Reading a nanobody interface on a small zinc finger protein

The surface our nanobody covers has a helical face, which mixes hydrophobic and acidic side chains, and a neighbouring loop rich in phenylalanine. It belongs to a small CPxCG-related zinc finger protein from Acrocarpospora. Every structure and every effect on binding here is computed, not measured.

The target: MAYADWLAIYDRSYEDPPSTNIAECPDCGARELRLAFVQDTWNPERGVPRFWCGSCLTGIFFCGFTMPENATVVSAAEIPNFRIISPDD

The starting nanobody: QVQLVESGGGLVQAGGSLRLSCAASGFTFSEASMAWYRQAPGKEREWVAAIDAPLGRTRYADSVKGRFTISRDNAKNTVYLQMNSLKPEDTAVYYCNVNVLDDPYTLLSYWGQGTQVTVSA

Co-folded model of the target and the binder:
Amino acid sequence: MAYADWLAIYDRSYEDPPSTNIAECPDCGARELRLAFVQDTWNPERGVPRFWCGSCLTGIFFCGFTMPENATVVSAAEIPNFRIISPDD
Amino acid sequence: QVQLVESGGGLVQAGGSLRLSCAASGFTFSEASMAWYRQAPGKEREWVAAIDAPLGRTRYADSVKGRFTISRDNAKNTVYLQMNSLKPEDTAVYYCNVNVLDDPYTLLSYWGQGTQVTVSA
Repeated sequence: MAYADWLAIYDRSYEDPPSTNIAECPDCGARELRLAFVQDTWNPERGVPRFWCGSCLTGIFFCGFTMPENATVVSAAEIPNFRIISPDD
Repeated sequence: QVQLVESGGGLVQAGGSLRLSCAASGFTFSEASMAWYRQAPGKEREWVAAIDAPLGRTRYADSVKGRFTISRDNAKNTVYLQMNSLKPEDTAVYYCNVNVLDDPYTLLSYWGQGTQVTVSA
């Protein structure tokens, strides 16, 4: 399923950030995947992940609490609007 | 309509164990990240542990690492905090917390009413 494919790549990108650079978008095949976090105001070591393709603007997001070391932290305004793949698709 | 109901608190001797439960409703549990916080008298509320969705990654405050374990049971919509090797400084009201997305850009935070944990010397 599309969501499961996105989630598997996110999991790898979280654990091994350099792998994000060579991973192909499950939707369009471009190597343009991005992983960034919007930092939590209650605990600055936690953030909400956003994971998307910069080429086709498709992605996933969810409520996360933990950020990896050396996470890319951005404001919500820096993240483009992207079409959301959901688990029910 | 988000509801969080903590249970499992009580009085325990130092070195003992307790398991806290937080029964959750009113949101899609498997997609939400949950946490435990605590507040001792005269102190600010502090984070204790978190479990992320959907992949279940866990994190702990340094003061509880190796002693506390957070877990979740998606079938029961319940998050747990197993507390081992309890110390008097763990005495606090423990709160369950959930963060849910109202939309892609808006995070809402909800809290339970808390359960008292008292650790006697």

Numbering runs sequentially along each chain, with no antibody scheme, and mutations are always in the binder. At the start, the binder's CDR1 sets Ser33 and Ala35 against the target loop, from Cys63 to Phe65. CDR2 meets that loop with Ala50, Asp52 and Arg59, and the helical face with Pro54, Leu55 and Arg57. CDR3 lies over target Val48, Phe61 and Cys63. Each design is built from the best design so far and compared with it.

Is p.Ser33Ala/p.Asn99Arg affinity-enhancing, affinity-reducing or affinity-neutral?

Prediction: Affinity-reducing. Binder Ser33 normally hydrogen-bonds to the backbone of target Cys63, while binder Asn99 only grazes the loop. The mutant cannot be placed reliably, so we can only suspect the missing hydroxyl or the bulky arginine. We keep the starting design.

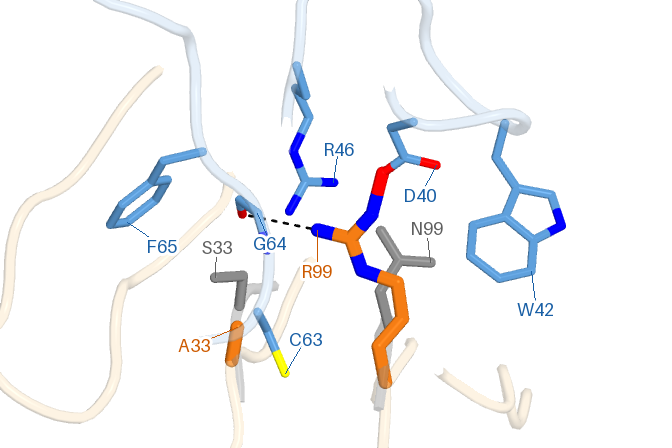
Mutations p.Ser33Ala/p.Asn99Arg near target Arg46, Cys63 and Gly64, with old side chains gray, new ones orange and target residues blue. Only one of the repeated predictions is pictured each time, with dashes for its possible hydrogen bonds; only those that persist from model to model count as bonds in the text.

What does p.Arg59Leu/p.Leu107Phe do to the interaction with the target?

Prediction: Nothing notable; the interaction holds. Leucine at binder position 59 gives up most of arginine's contact with target Thr66. The new phenylalanine keeps target Val48 and adds Phe61 and Cys63, while binder Tyr105 reaches target Asn81. Gains and losses may cancel, and neither mutation is kept.

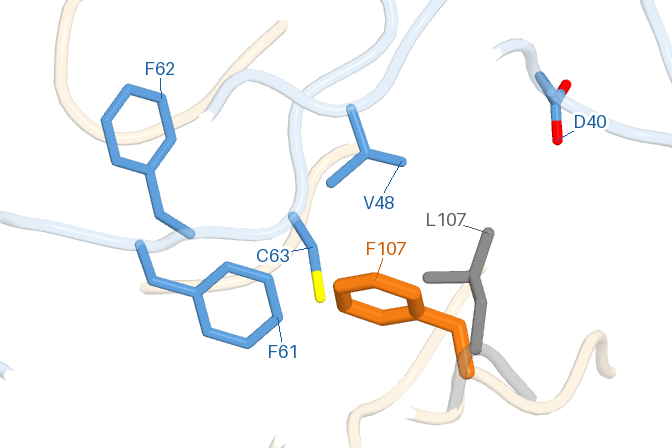
Mutation p.Leu107Phe beside target Val48, Phe61 and Cys63.

What is your verdict on p.Met34Val/p.Arg59Lys: tighter, looser or the same binding?

Prediction: Tighter. Where arginine rests against target Thr66, lysine forms a salt bridge with target Glu45. Binder Asn99 also gains contact with target Arg46. The new charge pair is a plausible cause, since binder residue 34 has no steady target contact in either form, but an indirect effect of valine remains possible. Both mutations carry forward.

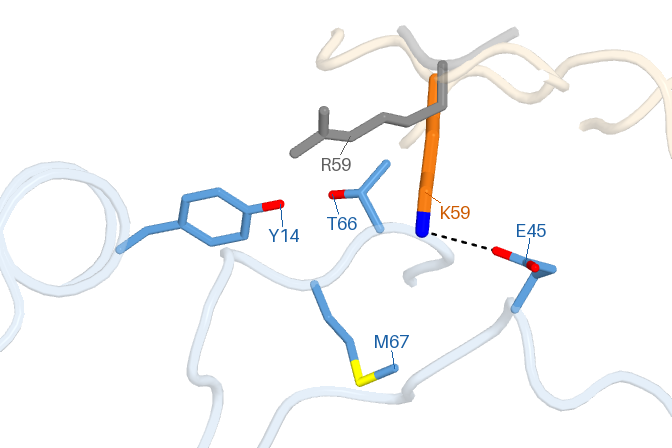
Mutation p.Arg59Lys with target Glu45 and Thr66.

Does p.Ser33Leu raise, lower or preserve binding to the target?

Prediction: Lowers it sharply. Binder Ser33 fits against target Cys63 and Gly64, and with leucine no dependable complex emerges. Glycine lets a partner come very close to the backbone, so there is probably little room for a large, branched side chain. Serine stays.

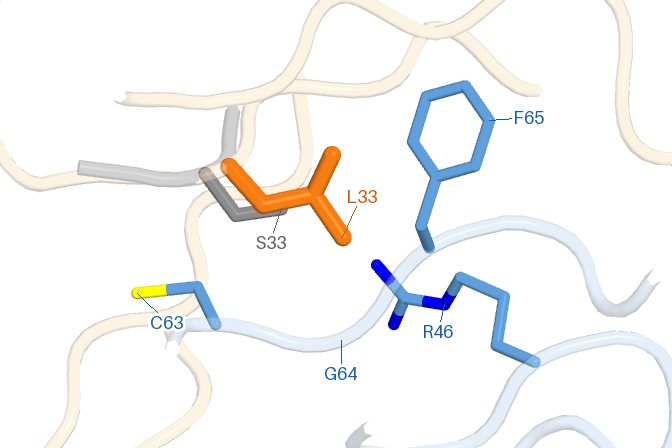
Mutation p.Ser33Leu at target Cys63, Gly64 and Phe65.

How would you categorise p.Leu55Lys: affinity-enhancing, affinity-reducing or affinity-neutral?

Prediction: Strongly affinity-reducing. Binder Leu55 lies on target Leu7, Tyr10 and Asp11. You might expect lysine to pair with that aspartate, but the mutant's placement is uncertain. The likely problem is that covering leucine and tyrosine calls for a nonpolar partner, and burying a charge is costly. Leucine stays.

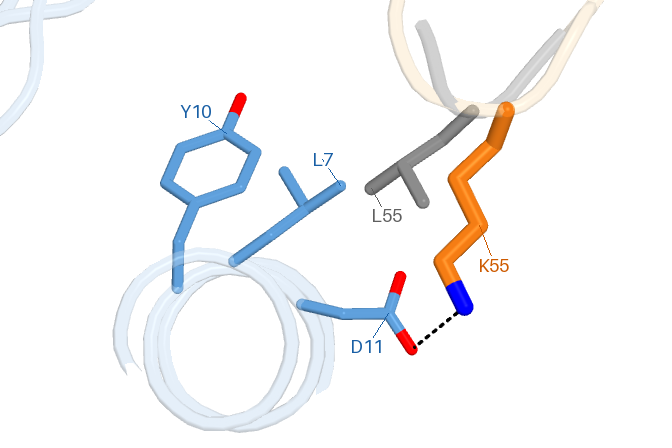
Mutation p.Leu55Lys among target Leu7, Tyr10 and Asp11.

What happens to the interaction with p.Arg57Tyr/p.Leu101Ile?

Prediction: It loosens. Binder Arg57 forms salt bridges with target Asp11 and Glu15 and leans on Tyr14, while binder Leu101 covers target Phe61 through Cys63. The mutant gives no trustworthy arrangement to inspect. Tyrosine cannot replace the positive charge, though isoleucine's different branching may also matter. Both are dropped.

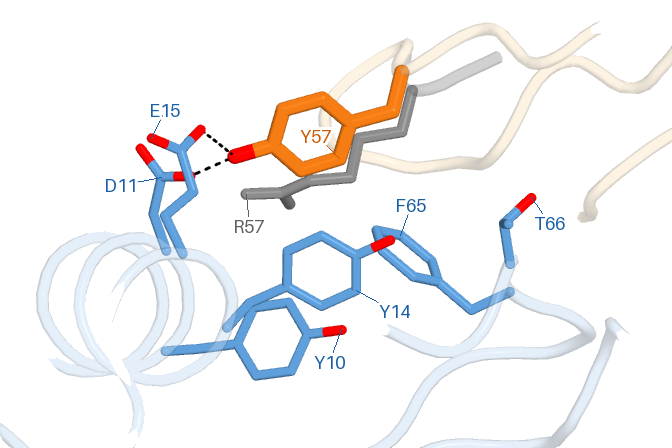
Mutation p.Arg57Tyr facing target Asp11, Tyr14 and Glu15.

Is binding tighter, looser or the same with p.Leu101Arg/p.Tyr105Arg?

Prediction: Looser. Binder Arg101 keeps target Phe61 but loses Phe62 and Cys63. Binder Arg105 engages more than the glancing tyrosine, hydrogen-bonding to the backbone of target Phe82 and lying against Ile84. Elsewhere, binder Ser33 and Asp52 lose some loop packing, and binder Tyr37 switches its hydrogen bond from target Asn43 to Arg46. The losses along the loop seem to outweigh the gains, and we discard the pair.

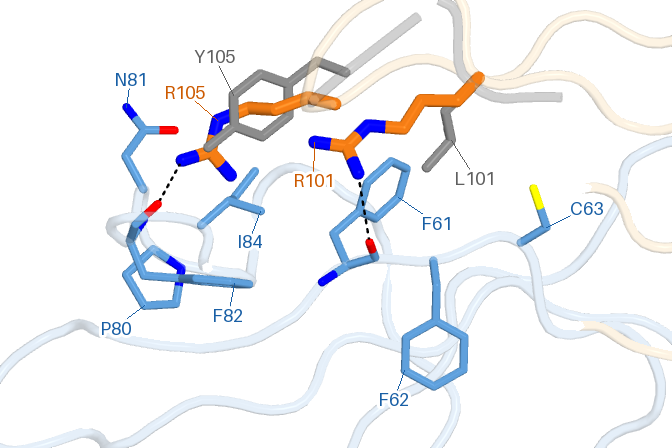
Mutations p.Leu101Arg/p.Tyr105Arg near target Phe61, Phe82 and Ile84.

Will p.Ala35Tyr raise binding, lower it or preserve it?

Prediction: Lower it greatly. The methyl group of binder Ala35 meets the ring of target Phe65. The tyrosine version has no well-defined docking, perhaps because its own ring claims the space that the target's ring needs. We retain alanine.

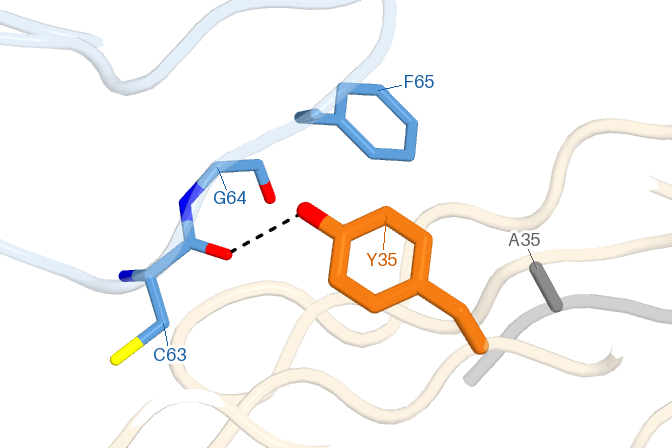
Mutation p.Ala35Tyr next to target Gly64 and Phe65.

Which category fits p.Asp52Ser/p.Arg57Gln: affinity-enhancing, affinity-reducing or affinity-neutral?

Prediction: Strongly affinity-reducing. Binder Asp52 hydrogen-bonds to the backbone of target Phe65 and Thr66 and to that threonine's side chain, while binder Arg57 pairs with the helical acids. Serine is shorter than aspartate, and glutamine is uncharged, so both anchors may suffer. Without a reliable model of the mutant complex, that remains an inference. Neither is kept.

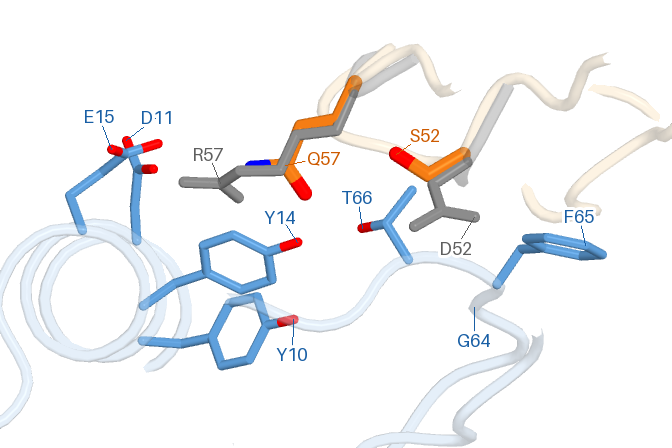
Mutations p.Asp52Ser/p.Arg57Gln, laid onto the earlier design's pose, with target Asp11, Glu15, Phe65 and Thr66.

What does p.Val100Thr do to the interaction?

Prediction: It tightens it. Valine and threonine at this CDR3 position both merely brush target Cys63, and binder Arg57 even loses its hydrogen bond to the backbone of target Asp11. The mutation swaps a methyl for a hydroxyl with little change of shape, and the contacts do not explain the gain. This becomes the best design so far.

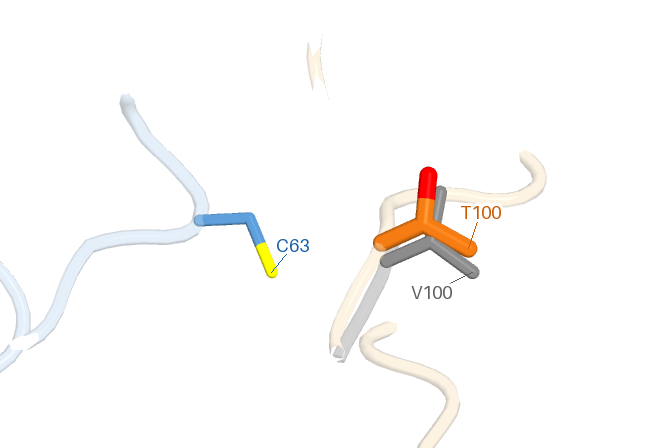
Mutation p.Val100Thr near target Cys63.

Tighter, looser or the same: what do you say to p.Leu55Val/p.Leu101His?

Prediction: Much looser. The two binder leucines cover separate patches, Leu55 at target Leu7 and Tyr10, and Leu101 at target Phe61. Valine has less reach and histidine is more polar, so either could spoil the packing, but the mutant's position is too uncertain to tell. Both leucines remain.

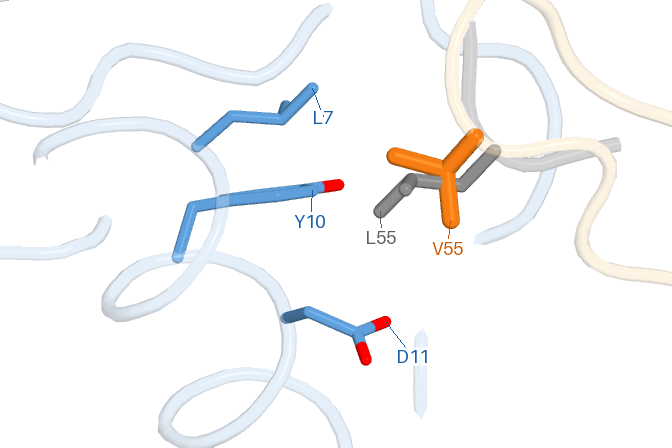
Mutation p.Leu55Val beside target Leu7, Tyr10 and Asp11.

Does p.Lys59Glu/p.Tyr105Thr raise, lower or preserve binding?

Prediction: Lowers it steeply. Binder Lys59 holds target Glu45 through a salt bridge and a backbone hydrogen bond, and binder Tyr105 now rests on target Ile84. No convincing complex is found for the mutant. Glutamate would set like charges together and threonine would remove an aromatic surface; both may contribute. We leave this pair behind.

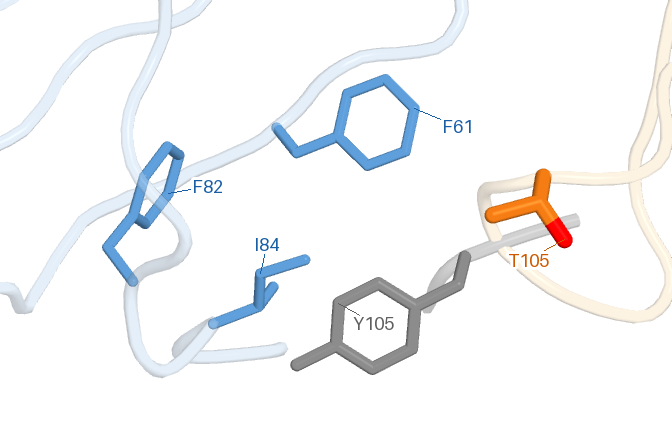
Mutation p.Tyr105Thr, laid onto the earlier design's pose, with target Phe61, Phe82 and Ile84.

Would you class p.Glu31Asp/p.Leu101Tyr as affinity-enhancing, affinity-reducing or affinity-neutral?

Prediction: Affinity-reducing. Binder residue 31 only skims the target either way. The tyrosine keeps target Phe61 and adds Cys63, and binder Pro104 also reaches target Phe61. However, binder Leu107 loses target Cys63, and binder Asn99 loses its hydrogen bond to target Arg46. The larger ring may gain contact at its neighbours' expense. Neither mutation is kept.

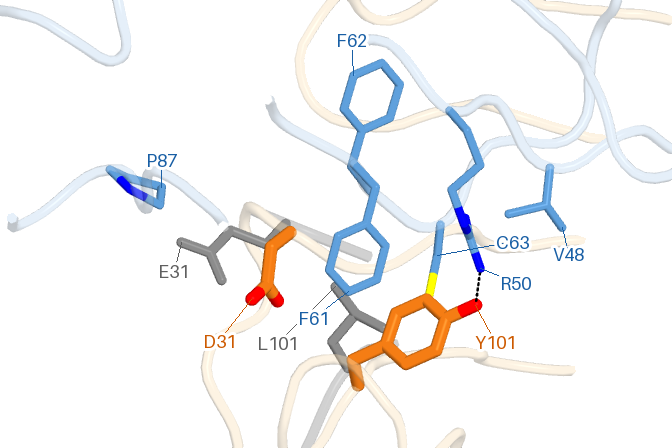
Mutations p.Glu31Asp/p.Leu101Tyr with target Phe61, Cys63 and Pro87.

How does the interaction respond to p.Ala50Val/p.Leu101Pro?

Prediction: It loosens. Valine meets target Phe65 as alanine does, but proline trades leucine's contact with target Phe61 for Cys63, and binder Ser33 comes away from target Gly64. Proline's constrained backbone may reshape CDR3, or valine may crowd the target loop. The best design so far is unchanged.

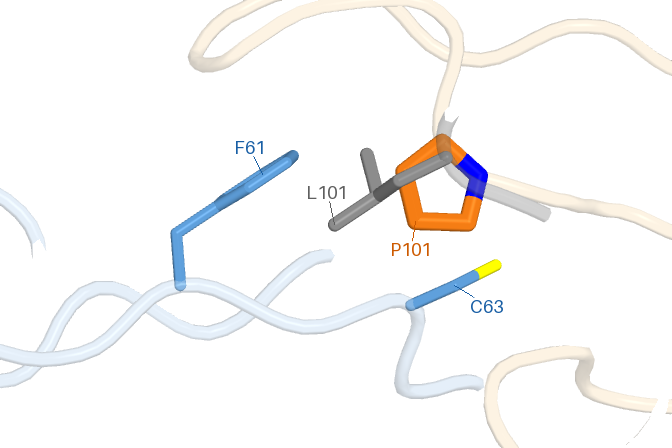
Mutation p.Leu101Pro near target Phe61 and Cys63.

What is the verdict on p.Asp52Asn/p.Arg57Tyr: tighter, looser or the same?

Prediction: Much looser. Binder Asp52 and Arg57 supply hydrogen bonds to the loop and salt bridges to the helix, and their replacements leave the docking unresolved. Asparagine matches aspartate in size but exchanges an acceptor oxygen for a donor group, and tyrosine lacks arginine's charge. We cannot apportion the loss, and we keep neither.

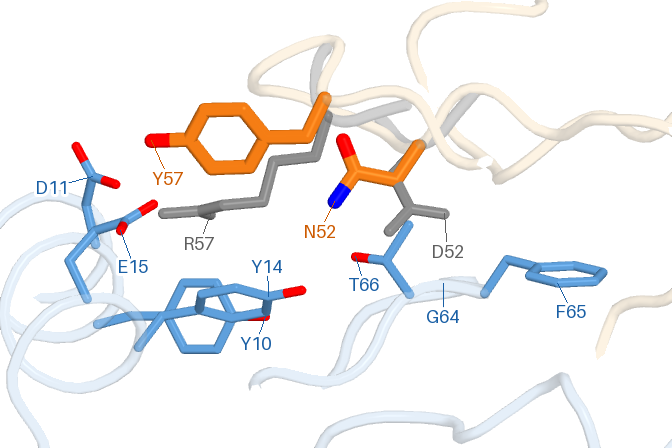
Mutations p.Asp52Asn/p.Arg57Tyr, laid onto the earlier design's pose, with target Asp11, Glu15, Phe65 and Thr66.

Is binding raised, lowered or preserved by p.Pro104Glu/p.Leu107Asp?

Prediction: Raised. Binder Asp107 keeps leucine's contact with target Cys63 and adds a salt bridge to target Arg46, which loses its hydrogen bond with binder Asn99. Binder Glu104 gives up proline's contact with target Ile84 and finds no steady partner. Meanwhile, binder Leu101 gains target Cys63, and binder Tyr105 gains target Phe61. The charge pair is an attractive explanation, although removing proline may also help CDR3 settle. Both mutations carry forward.

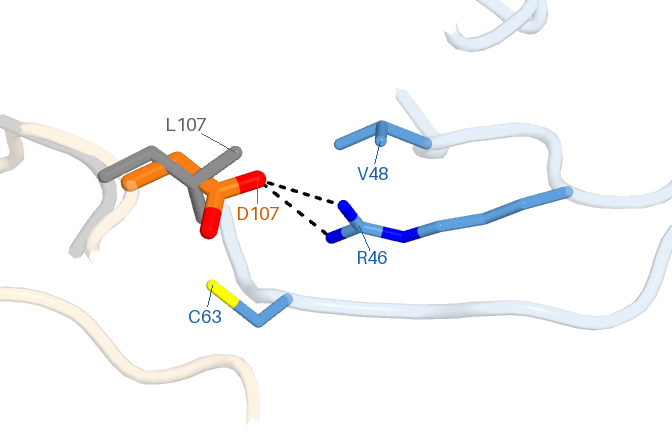
Mutation p.Leu107Asp with target Arg46, Val48 and Cys63.

What effect does p.Ala50Met/p.Asn99Trp have: affinity-enhancing, affinity-reducing or affinity-neutral?

Prediction: Strongly affinity-reducing. Methionine keeps target Phe65 and adds Thr66, and tryptophan lies against target Arg46 as asparagine does. The losses appear elsewhere: binder Ser33, Tyr37 and Trp47 lose their packing against target Gly64, Trp42 and Phe65, respectively. The added bulk probably props the surfaces apart, and we drop both mutations.

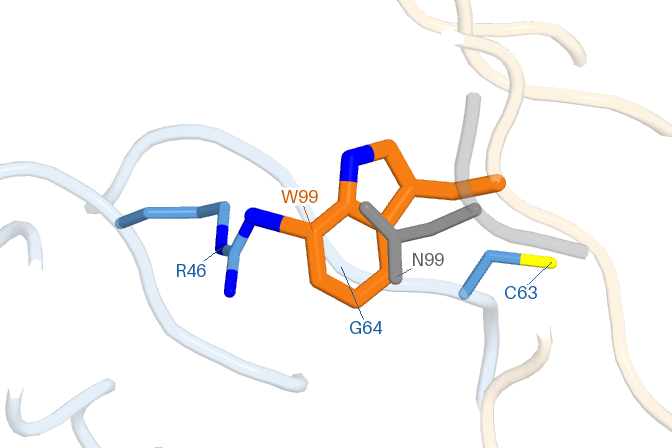
Mutation p.Asn99Trp beside target Arg46, Cys63 and Gly64.

What does p.Tyr105Trp do to the interaction with the target?

Prediction: Nothing notable; it holds. Both aromatic side chains cover target Phe61 and Ile84, and tryptophan also reaches target Ser86. This site appears to accommodate a larger ring without rewarding it, so tyrosine stays.

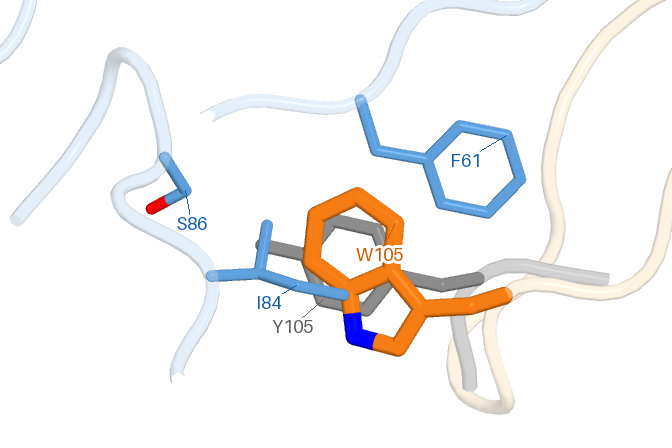
Mutation p.Tyr105Trp over target Phe61, Ile84 and Ser86.

The best design overall carries p.Met34Val/p.Arg59Lys/p.Val100Thr/p.Pro104Glu/p.Leu107Asp. It is predicted to bind far better than the start, with moderate confidence in the modelled interface.

Its sequence: QVQLVESGGGLVQAGGSLRLSCAASGFTFSEASVAWYRQAPGKEREWVAAIDAPLGRTKYADSVKGRFTISRDNAKNTVYLQMNSLKPEDTAVYYCNVNTLDDEYTDLSYWGQGTQVTVSA

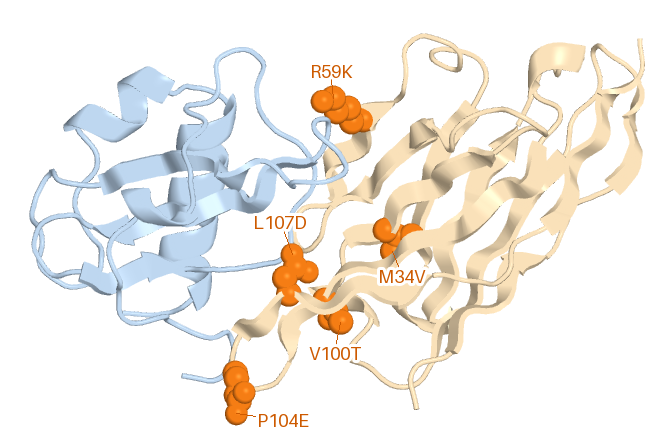
The whole final complex, with the target pale blue, the binder pale orange and side chains that differ from the start as orange spheres.

So what does this target want from a binder? Against the target loop at Gly64 to Thr66, the predictions favor small side chains at binder positions 33, 35 and 50, and a hydrogen-bonding aspartate at 52. On the helical face they favor binder Leu55 over target Leu7 and Tyr10. Around target Phe61 they favor binder Leu101 and an aromatic residue at 105. The binder's framework contributes too, with Tyr37, Arg45 and Trp111 around target Trp42.

The predictions also favor complementary charges: binder Arg57 for target Asp11 and Glu15, binder Lys59 for target Glu45, and binder Asp107 for target Arg46. These preferences, like those at binder positions 50, 52 and 101, are inferred from paired mutations. Binder Thr100 is favored on its own, for no evident reason.

The changes they disfavor are added bulk against the target loop, a positive charge at binder position 55, and removal of the charged anchors in CDR2. Be wary, too, of any larger side chain that gains a contact while its neighbours lose theirs.